Client: A leucine near the end of a target helix sits among several aromatic side chains of my nanobody. The target is a lipoprotein from Verrucomicrobiaceae.

Target sequence: MKSLPLLALASLLLCSCSGTHSTIRDGYAYQMTEDQAGTLVDTVIRSNIVNDRMLPGSKLVASGYDRAMTDTQTYTATAVAVPRLNAYGFEVQHEGTMFNGPTKAKHIFATLNERAALVGPRVSVK

Starting nanobody: DVQLQESGGGLVQAGGSLRLSCAASGSISSNLVVGWWRQAPGKEREFVARIWDGTDTLLADSVKGRFTISIDSAENTLALQMNRLKPEDTAVYYCFAFGYGVYWGQGTQVTVSS

Backbone model:
Amino acid sequence: MKSLPLLALASLLLCSCSGTHSTIRDGYAYQMTEDQAGTLVDTVIRSNIVNDRMLPGSKLVASGYDRAMTDTQTYTATAVAVPRLNAYGFEVQHEGTMFNGPTKAKHIFATLNERAALVGPRVSVK
Amino acid sequence: DVQLQESGGGLVQAGGSLRLSCAASGSISSNLVVGWWRQAPGKEREFVARIWDGTDTLLADSVKGRFTISIDSAENTLALQMNRLKPEDTAVYYCFAFGYGVYWGQGTQVTVSS
């Protein structure tokens, strides 16, 4: 068995020391009720993770996680009220060591906005 | 595998009426949201109407007072009654439904002549 290259070993050490984190949002919201916004964040998170891996959330915040071997990735969707417009915008946060985390977070965000547009009119937040 | 099929489109003079229907292969009332979108040539898709959880209806401002959306649970169909049609209502109308998944029909053409 040949030894691992030094660069590959250094990459493994760097990955094990830190994960990735980001927040995805835009300047749009969708006219809907608080209950509808809460249902959307819950159902979209559930549809993107294994059901038994939901985390405790709140009315407007849903979280869940993926796990692969020793790696874990958490995804959190938040409905953010824009009261003057009777609307909700969405944010998706991800945190963890799985390399596909940022890509899946973008997918969850896109799914939220696609479904929100079927619930109510899109409005620009200014 | 849920299939949606629209019917009832066609050509009508301005001021006229059409009734669109959307038949589903699975239970339409088991979906969280059912509704209609439309797309005119060269334009982006536009929200028309939807029913949330079987009871909470919303219509776009441009069709309020002219269009009515309803579910016939016995026939397992979604309907869009369109009255006082205008040329700007000309579009392909799409039925949609979603719960955990999203399903779309193939579209039905509505043409309103002046």
């Amino acid at each position: 068995m040949k030894s691992l290259p030094l660069l590959a070993l250094a990459s493994l050490l760097l990955c094990s020391c830190s994960g990735t984190h980001s927040t995805i949002r835009d300047g749009y919201a969708y006219q809907m009720t608080e209950d509808q916004a809460g249902t959307l964040v819950d159902t979209v998170i559930r549809s993107n993770i294994v059901n038994d891996r939901m985390l405790p959330g709140s009315k407007l915040v849903a979280s869940g996680y993926d796990r692969a071997m020793t790696d874990t990735q958490t995804y959190t969707a938040t409905a953010v009220a824009v009261p003057r417009l009777n609307a909700y915008g969405f944010e998706v946060q991800h945190e963890g060591t799985m390399f596909n985390g940022p890509t899946k977070a973008k997918h969850i965000f896109a799914t939220l906005n696609e479904r929100a547009a079927l619930v109510g009119p899109r409005v620009s937040v200014k | 595998d849920v299939q949606l099929q629209e019917s009832g489109g066609g050509l009508v003079q301005a001021g006229g009426s059409l009734r669109l229907s959307c038949a589903a292969s699975g239970s339409i009332s088991s979906n969280l949201v059912v509704g209609w979108w439309r797309q005119a040539p060269g334009k982006e898709r536009e929200f028309v109407a939807r029913i949330w959880d079987g009871t909470d209806t919303l219509l776009a401002d441009s069709v309020k007072g002219r269009f009515t959306i309803s579910i016939d649970s016995a026939e397992n169909t979604l309907a869009l009654q369109m009255n006082r049609l205008k040329p700007e209502d000309t579009a392909v109308y799409y039925c949609f439904a979603f719960g955990y998944g999203v399903y779309w029909g193939q579209g039905t053409q509505v043409t309103v002549s002046s």

Consultant: That is target L118, numbering sequentially along each chain rather than by an antibody scheme. The site includes helical Q36, T39 and L40, a second helical stretch from E114 to V119, and loop residues G120 and P121. Every structure and outcome here is computed, with no experimental confirmation.

Client: Starting from that design, does R50K+L58G+G99K+Y100W weaken binding?

Consultant: Yes, the prediction is far weaker. In the binder's CDR2, R50 hydrogen-bonds to the backbone of target V119, and L58 grazes V119 through P121. In CDR3, G99 and Y100 make backbone hydrogen bonds with target R115. The mutant has no reliable placement, and I can't assign that to one replacement.

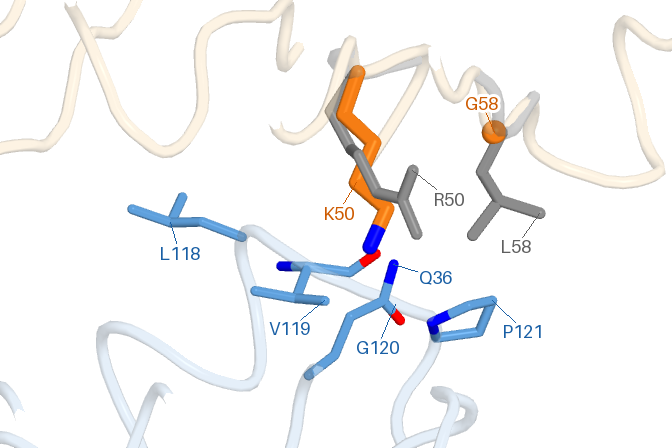
R50K and L58G overlaid on the earlier pose near target Q36 and L118 through P121, with old side chains gray, new ones orange and target residues blue. Throughout, dashed lines are the polar contacts of just the one model drawn; only those that persist from model to model count as bonds in the text.

Client: Does F98L reduce the binder's affinity for the target?

Consultant: No, predicted affinity rises sharply. F98, in CDR3, lies against target L40, R115, L118 and V119, while leucine keeps only R115. The shrinking contact doesn't explain the gain, though a smaller side chain may let the loop settle more comfortably. This becomes the working design.

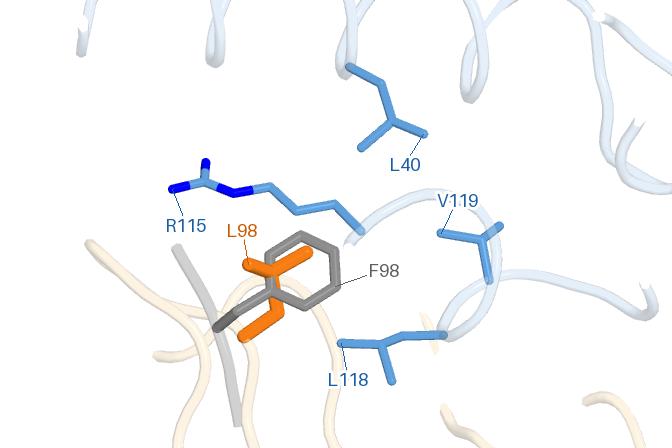
F98L beside target L40, R115, L118 and V119.

Client: True or false: W52L+D56H strengthens binding.

Consultant: False; modelled binding gets much weaker. In CDR2, W52 spreads its ring over target Q36, T39 and V119, and D56 hydrogen-bonds to Q36. Leucine offers less surface and histidine lacks the carboxylate. Either could matter, but the mutant gives no dependable pose to inspect.

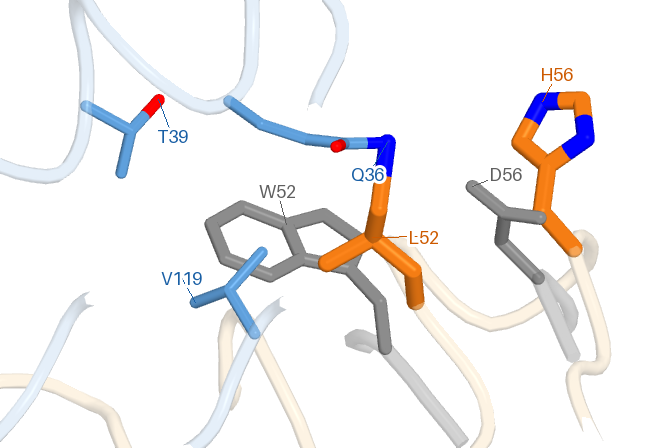
W52L and D56H with target Q36, T39 and V119.

Client: Does L32F+L58F+L98I+Y100E gain or lose affinity against the working design?

Consultant: It loses predicted affinity. In CDR1, F32 extends leucine's contact with target T39 to L40 and T43. F58 rests on P121, I98 adds L118 to R115, and the binder's V102 reaches R115. However, E100 merely brushes S47 and R115, without Y100's backbone hydrogen bond. That loss may outweigh the extra packing, though nothing isolates it.

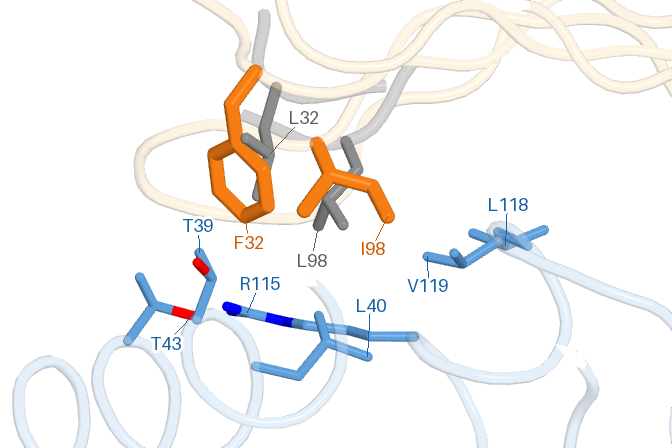
L98I and L32F among target T39, L40, T43, R115, L118 and V119.

Client: So if I introduce W52Q+V102I, does binding go down?

Consultant: Yes, it is predicted to drop steeply, with no convincing pose. Glutamine replaces W52's broad ring with a flexible polar group, while isoleucine slightly enlarges a CDR3 side chain lying against target L118. The first is the bigger chemical change, but this mutant can't separate them.

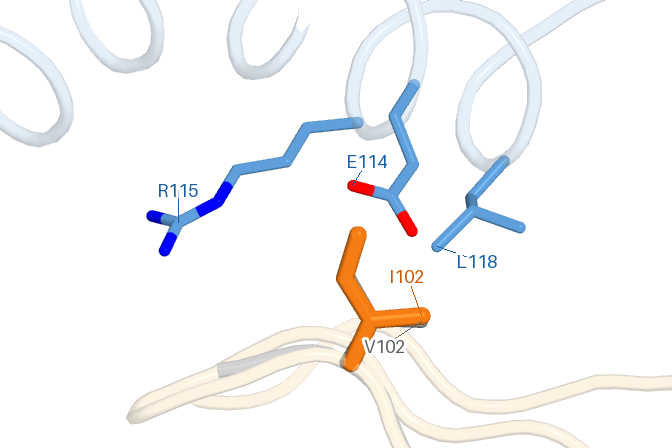
V102I overlaid on the earlier pose, near target E114, R115 and L118.

Client: Summarise the binding consequence of R50Y+L58N.

Consultant: Greatly reduced binding, as modelled. Y50 keeps arginine's packing and backbone hydrogen bond with target V119 and adds a bond to Q36. N58 only skims V119, and Y100 gains contact with S47. But the binder's D56 loses its bond to Q36, and framework W37 leaves target A117. Tyrosine's new bond may be a poor substitute for aspartate's.

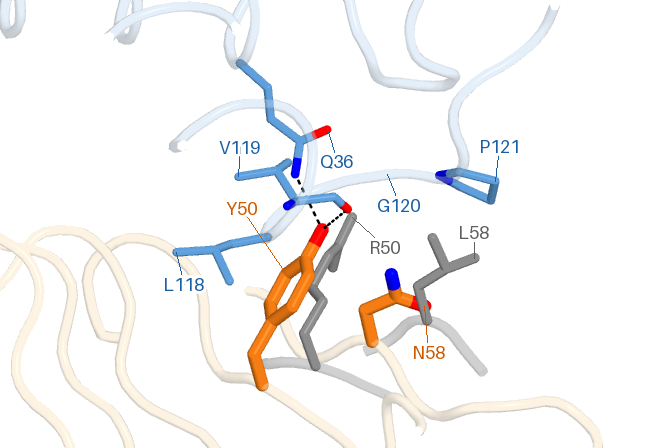
R50Y and L58N beside target Q36 and L118 through P121.

Client: Does F96L+V102I weaken binding?

Consultant: No, it is predicted to strengthen it. Both CDR3 positions keep their contact with target L118, I102 also reaches E114, and the binder's L98 now meets L118. Packing disappears between W37 and A117, R50 and V119, and framework W104 and L118. Three aliphatic side chains may fit around the target's leucine better, although the two replacements share the credit. Both join the working design, which points suspicion at W52Q in the earlier pair.

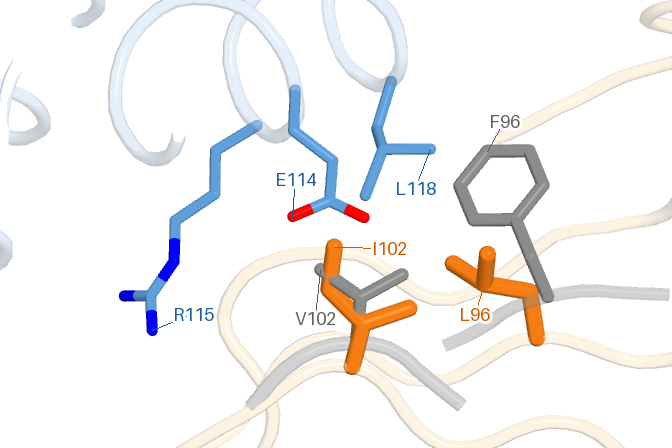
V102I and F96L around target E114, R115 and L118.

Client: Does G54N+D56N reduce affinity?

Consultant: Yes, computed affinity falls a long way, and the binder's position becomes uncertain. G54, in CDR2, has no lasting target contact, though replacing glycine can restrict a loop. D56N removes the charge from target Q36's hydrogen-bond partner. Either might be responsible.

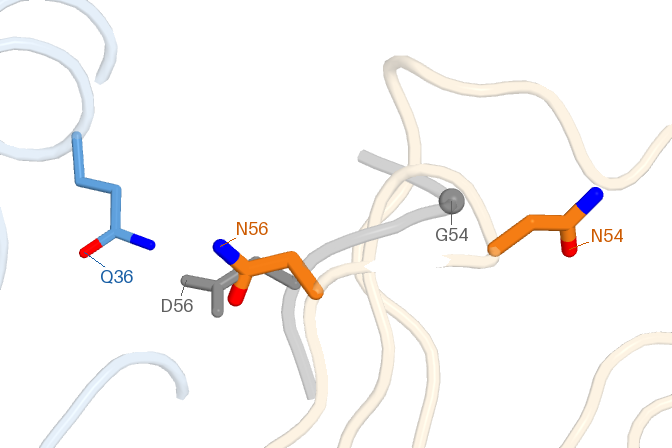
D56N and G54N overlaid on the earlier pose, near target Q36.

Client: True or false: D56N+Y100R strengthens binding.

Consultant: False; expected binding is far weaker, with no trustworthy pose. Y100 bonds to target R115 through its backbone, which arginine could also do in principle. The link from D56 to Q36 depends on the side chain, so I suspect D56N, which this mutant shares with the previous one.

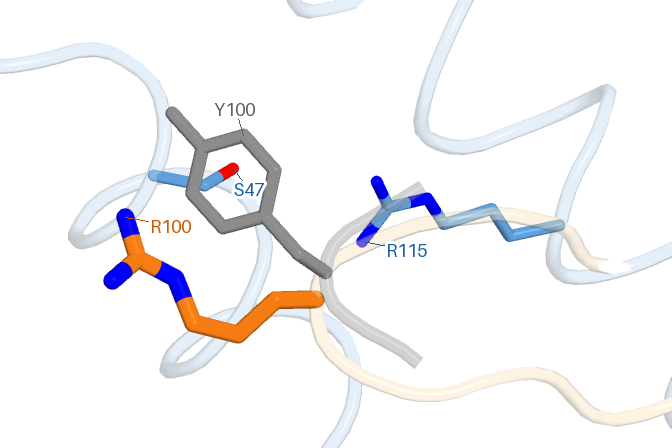
Y100R near target S47 and R115.

Client: Explain whether W52L+D56P+G99N+I102V gains or loses affinity.

Consultant: It loses a great deal in the prediction. Leucine shrinks W52's cover over target Q36, T39 and V119, and proline cannot reproduce D56's hydrogen bond. G99, now only grazing R115, gains a side chain, while valine shortens I102 beside E114 and L118. With no credible pose, I can't rank those changes.

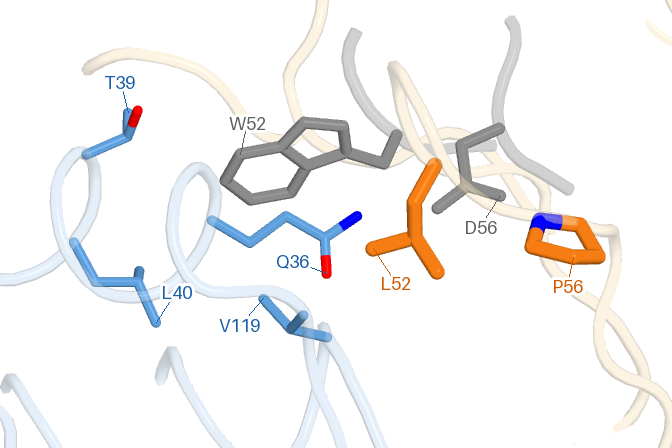
W52L and D56P with target Q36, T39, L40 and V119.

Client: If I introduce D56N alone, does binding go down?

Consultant: Yes, modelled binding drops sharply. Asparagine is nearly aspartate's size, yet the hydrogen bond to target Q36 fades to a faint contact. A charged carboxylate is the stronger acceptor for glutamine's amide, which probably explains the difference. This replacement could by itself account for both earlier losses involving it.

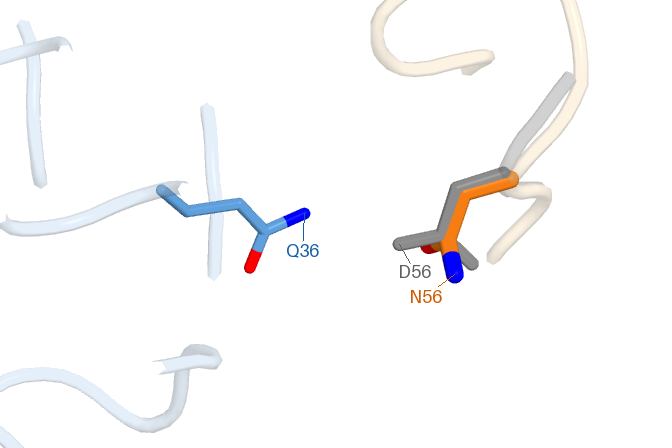
D56N next to target Q36.

Client: What is the binding consequence of I102A?

Consultant: Much reduced predicted binding. Isoleucine lies against target E114 and L118, whereas alanine makes no persistent contact. A lone methyl group seems too short to cover L118 and the carbon portion of E114's side chain.

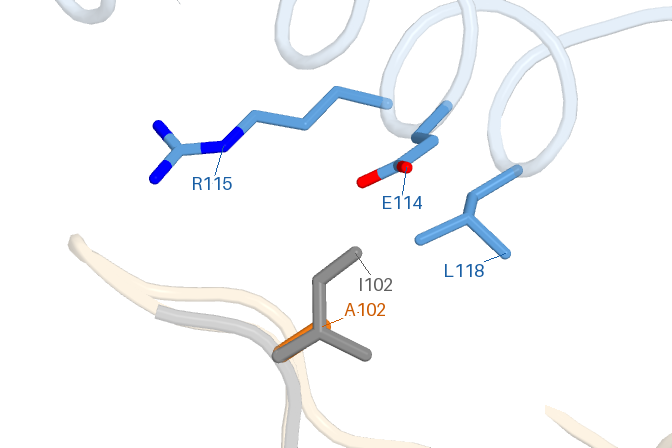
I102A facing target E114, R115 and L118.

Client: Does L98I+G101P weaken binding?

Consultant: Yes, severely in the prediction, leaving no reliable pose. L98 nestles against target R115 and L118, and neighbouring CDR3 residue G101 just brushes R115. Isoleucine branches closer to the backbone, and proline restricts a previously flexible position, so either could distort the loop.

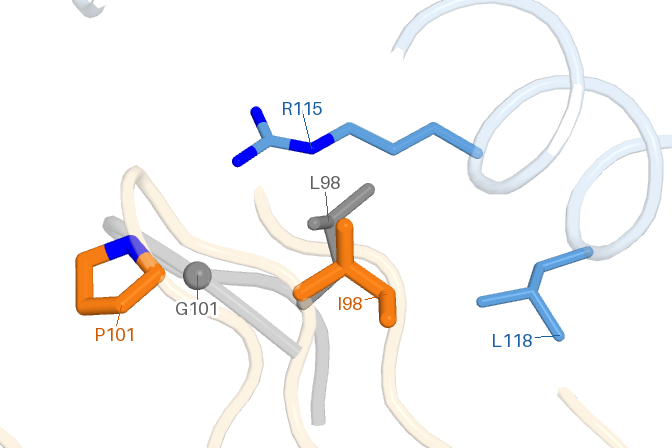
L98I and G101P beside target R115 and L118.

Client: Does L96I+L98A+Y100W+I102V reduce affinity?

Consultant: Yes, expected affinity decreases greatly. All three CDR3 side chains around target L118 are reshaped or shortened, and a larger ring arrives at the position whose backbone bonds to R115. Disrupted packing is a plausible cause, but there is no settled pose to confirm it.

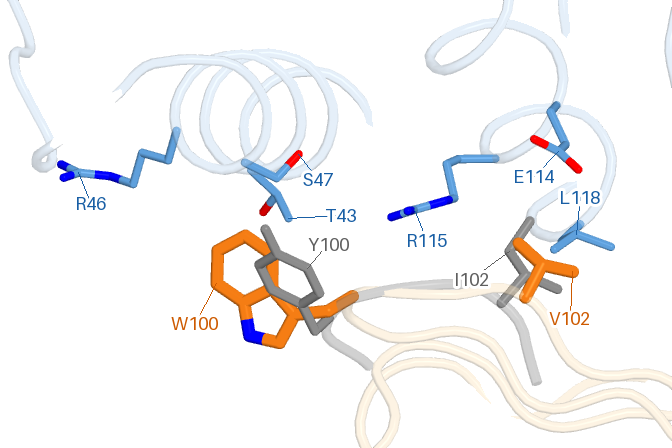
I102V and Y100W with target T43, R46, S47, E114, R115 and L118.

Client: True or false: N31F+D53G+G54N+Y100R strengthens binding.

Consultant: True, predicted binding improves. Position 31 in CDR1 and positions 53 and 54 in CDR2 have no stable target contact before or after, and R100 keeps tyrosine's backbone bond to target R115. The contacts therefore don't explain the gain, which might come from loop shape. All four enter the working design. G54N and Y100R are evidently tolerated here, with D56 intact.

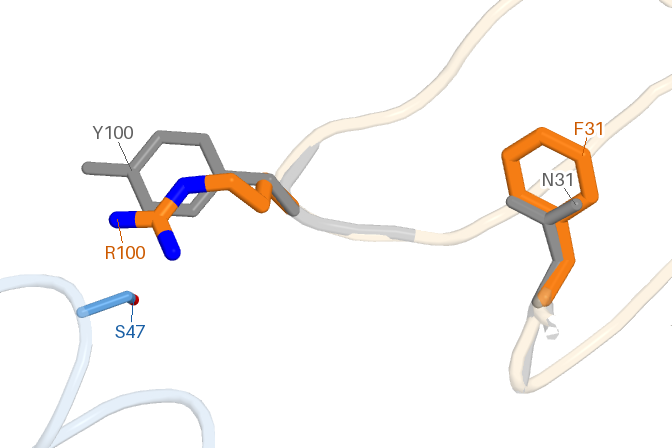
Y100R and N31F, shown with target S47.

Client: Does R50K+L96N+L98V+G99A gain or lose affinity?

Consultant: It loses heavily in the prediction, with no dependable placement. Lysine lacks the guanidinium group of R50, which bonds to target V119's backbone. Asparagine puts a polar group against L118, valine shortens L98's reach toward R115 and L118, and alanine adds bulk near R115. Any of these could contribute.

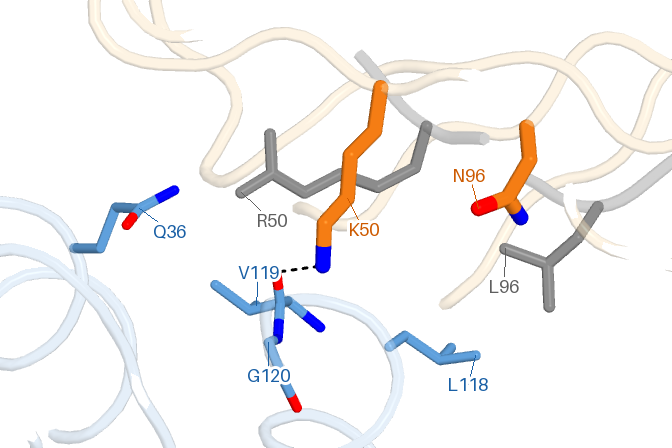
R50K and L96N near target Q36, L118, V119 and G120.

Client: So if I introduce just R50Y, does binding go down?

Consultant: Yes, computed binding falls steeply. The binder shifts, and Y50 merely grazes target D42 instead of bonding to V119's backbone. D56 also loses its bond to Q36, as it does in R50Y+L58N. That recurrence suggests arginine helps hold CDR2 in an arrangement that tyrosine disturbs.

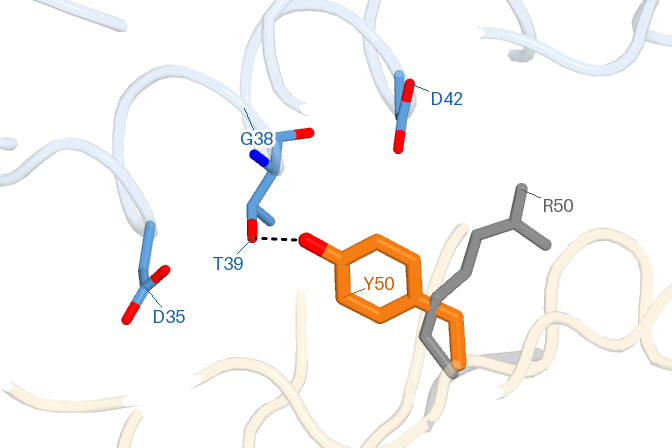
R50Y with the earlier binder overlaid on the mutant's pose, near target D35, G38, T39 and D42.

Client: Summarise the binding consequence of D56R.

Consultant: Greatly reduced predicted binding, without a convincing pose. A short, negatively charged acceptor for target Q36 becomes a long, positively charged donor. As with asparagine, losing the carboxylate is the likely problem.

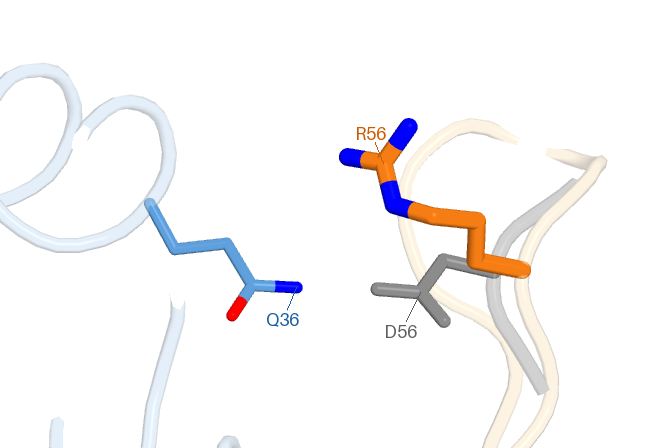
D56R overlaid on the earlier pose, beside target Q36.

Client: Which design comes out best overall?

Consultant: The working design carrying N31F+D53G+G54N+F96L+F98L+Y100R+V102I. It has a confidently modelled interface and is predicted to bind far better than the start.

Final sequence: DVQLQESGGGLVQAGGSLRLSCAASGSISSFLVVGWWRQAPGKEREFVARIWGNTDTLLADSVKGRFTISIDSAENTLALQMNRLKPEDTAVYYCLALGRGIYWGQGTQVTVSS

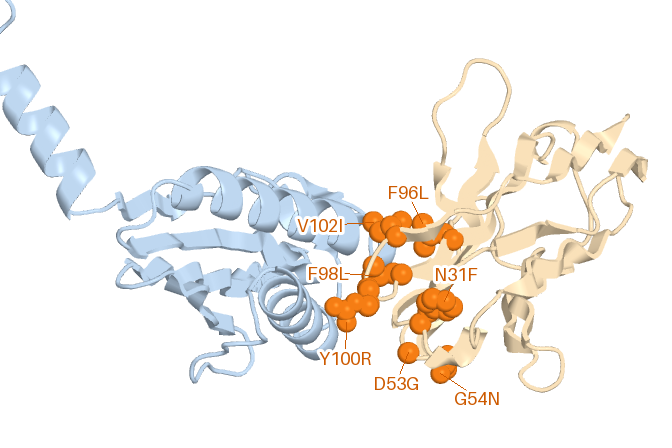
The whole final complex, with the target pale blue, the binder pale orange and side chains that differ from the start as orange spheres.

Client: What does this target want from a binder?

Consultant: The predictions favor medium-sized aliphatic side chains around target L118: the binder's L96, L98 and I102, alongside framework W37. L98 also covers R115, and I102 reaches E114. Leucine does much better than phenylalanine at 98, but alanine appears too small at 102.

In CDR2, they favor D56's carboxylate for target Q36 and R50 for V119's backbone. They also favor keeping W52's broad ring over Q36, T39, L40 and V119, although its replacements only appear in combinations. The binder's L32 adds packing on T39, and position 100 bonds to R115 through its backbone, with either tyrosine or arginine.

The changes to avoid, by these predictions, are neutralising or reversing D56's charge, putting tyrosine at 50 and cutting I102 back to alanine. Extra contacts alone are no assurance of a better design.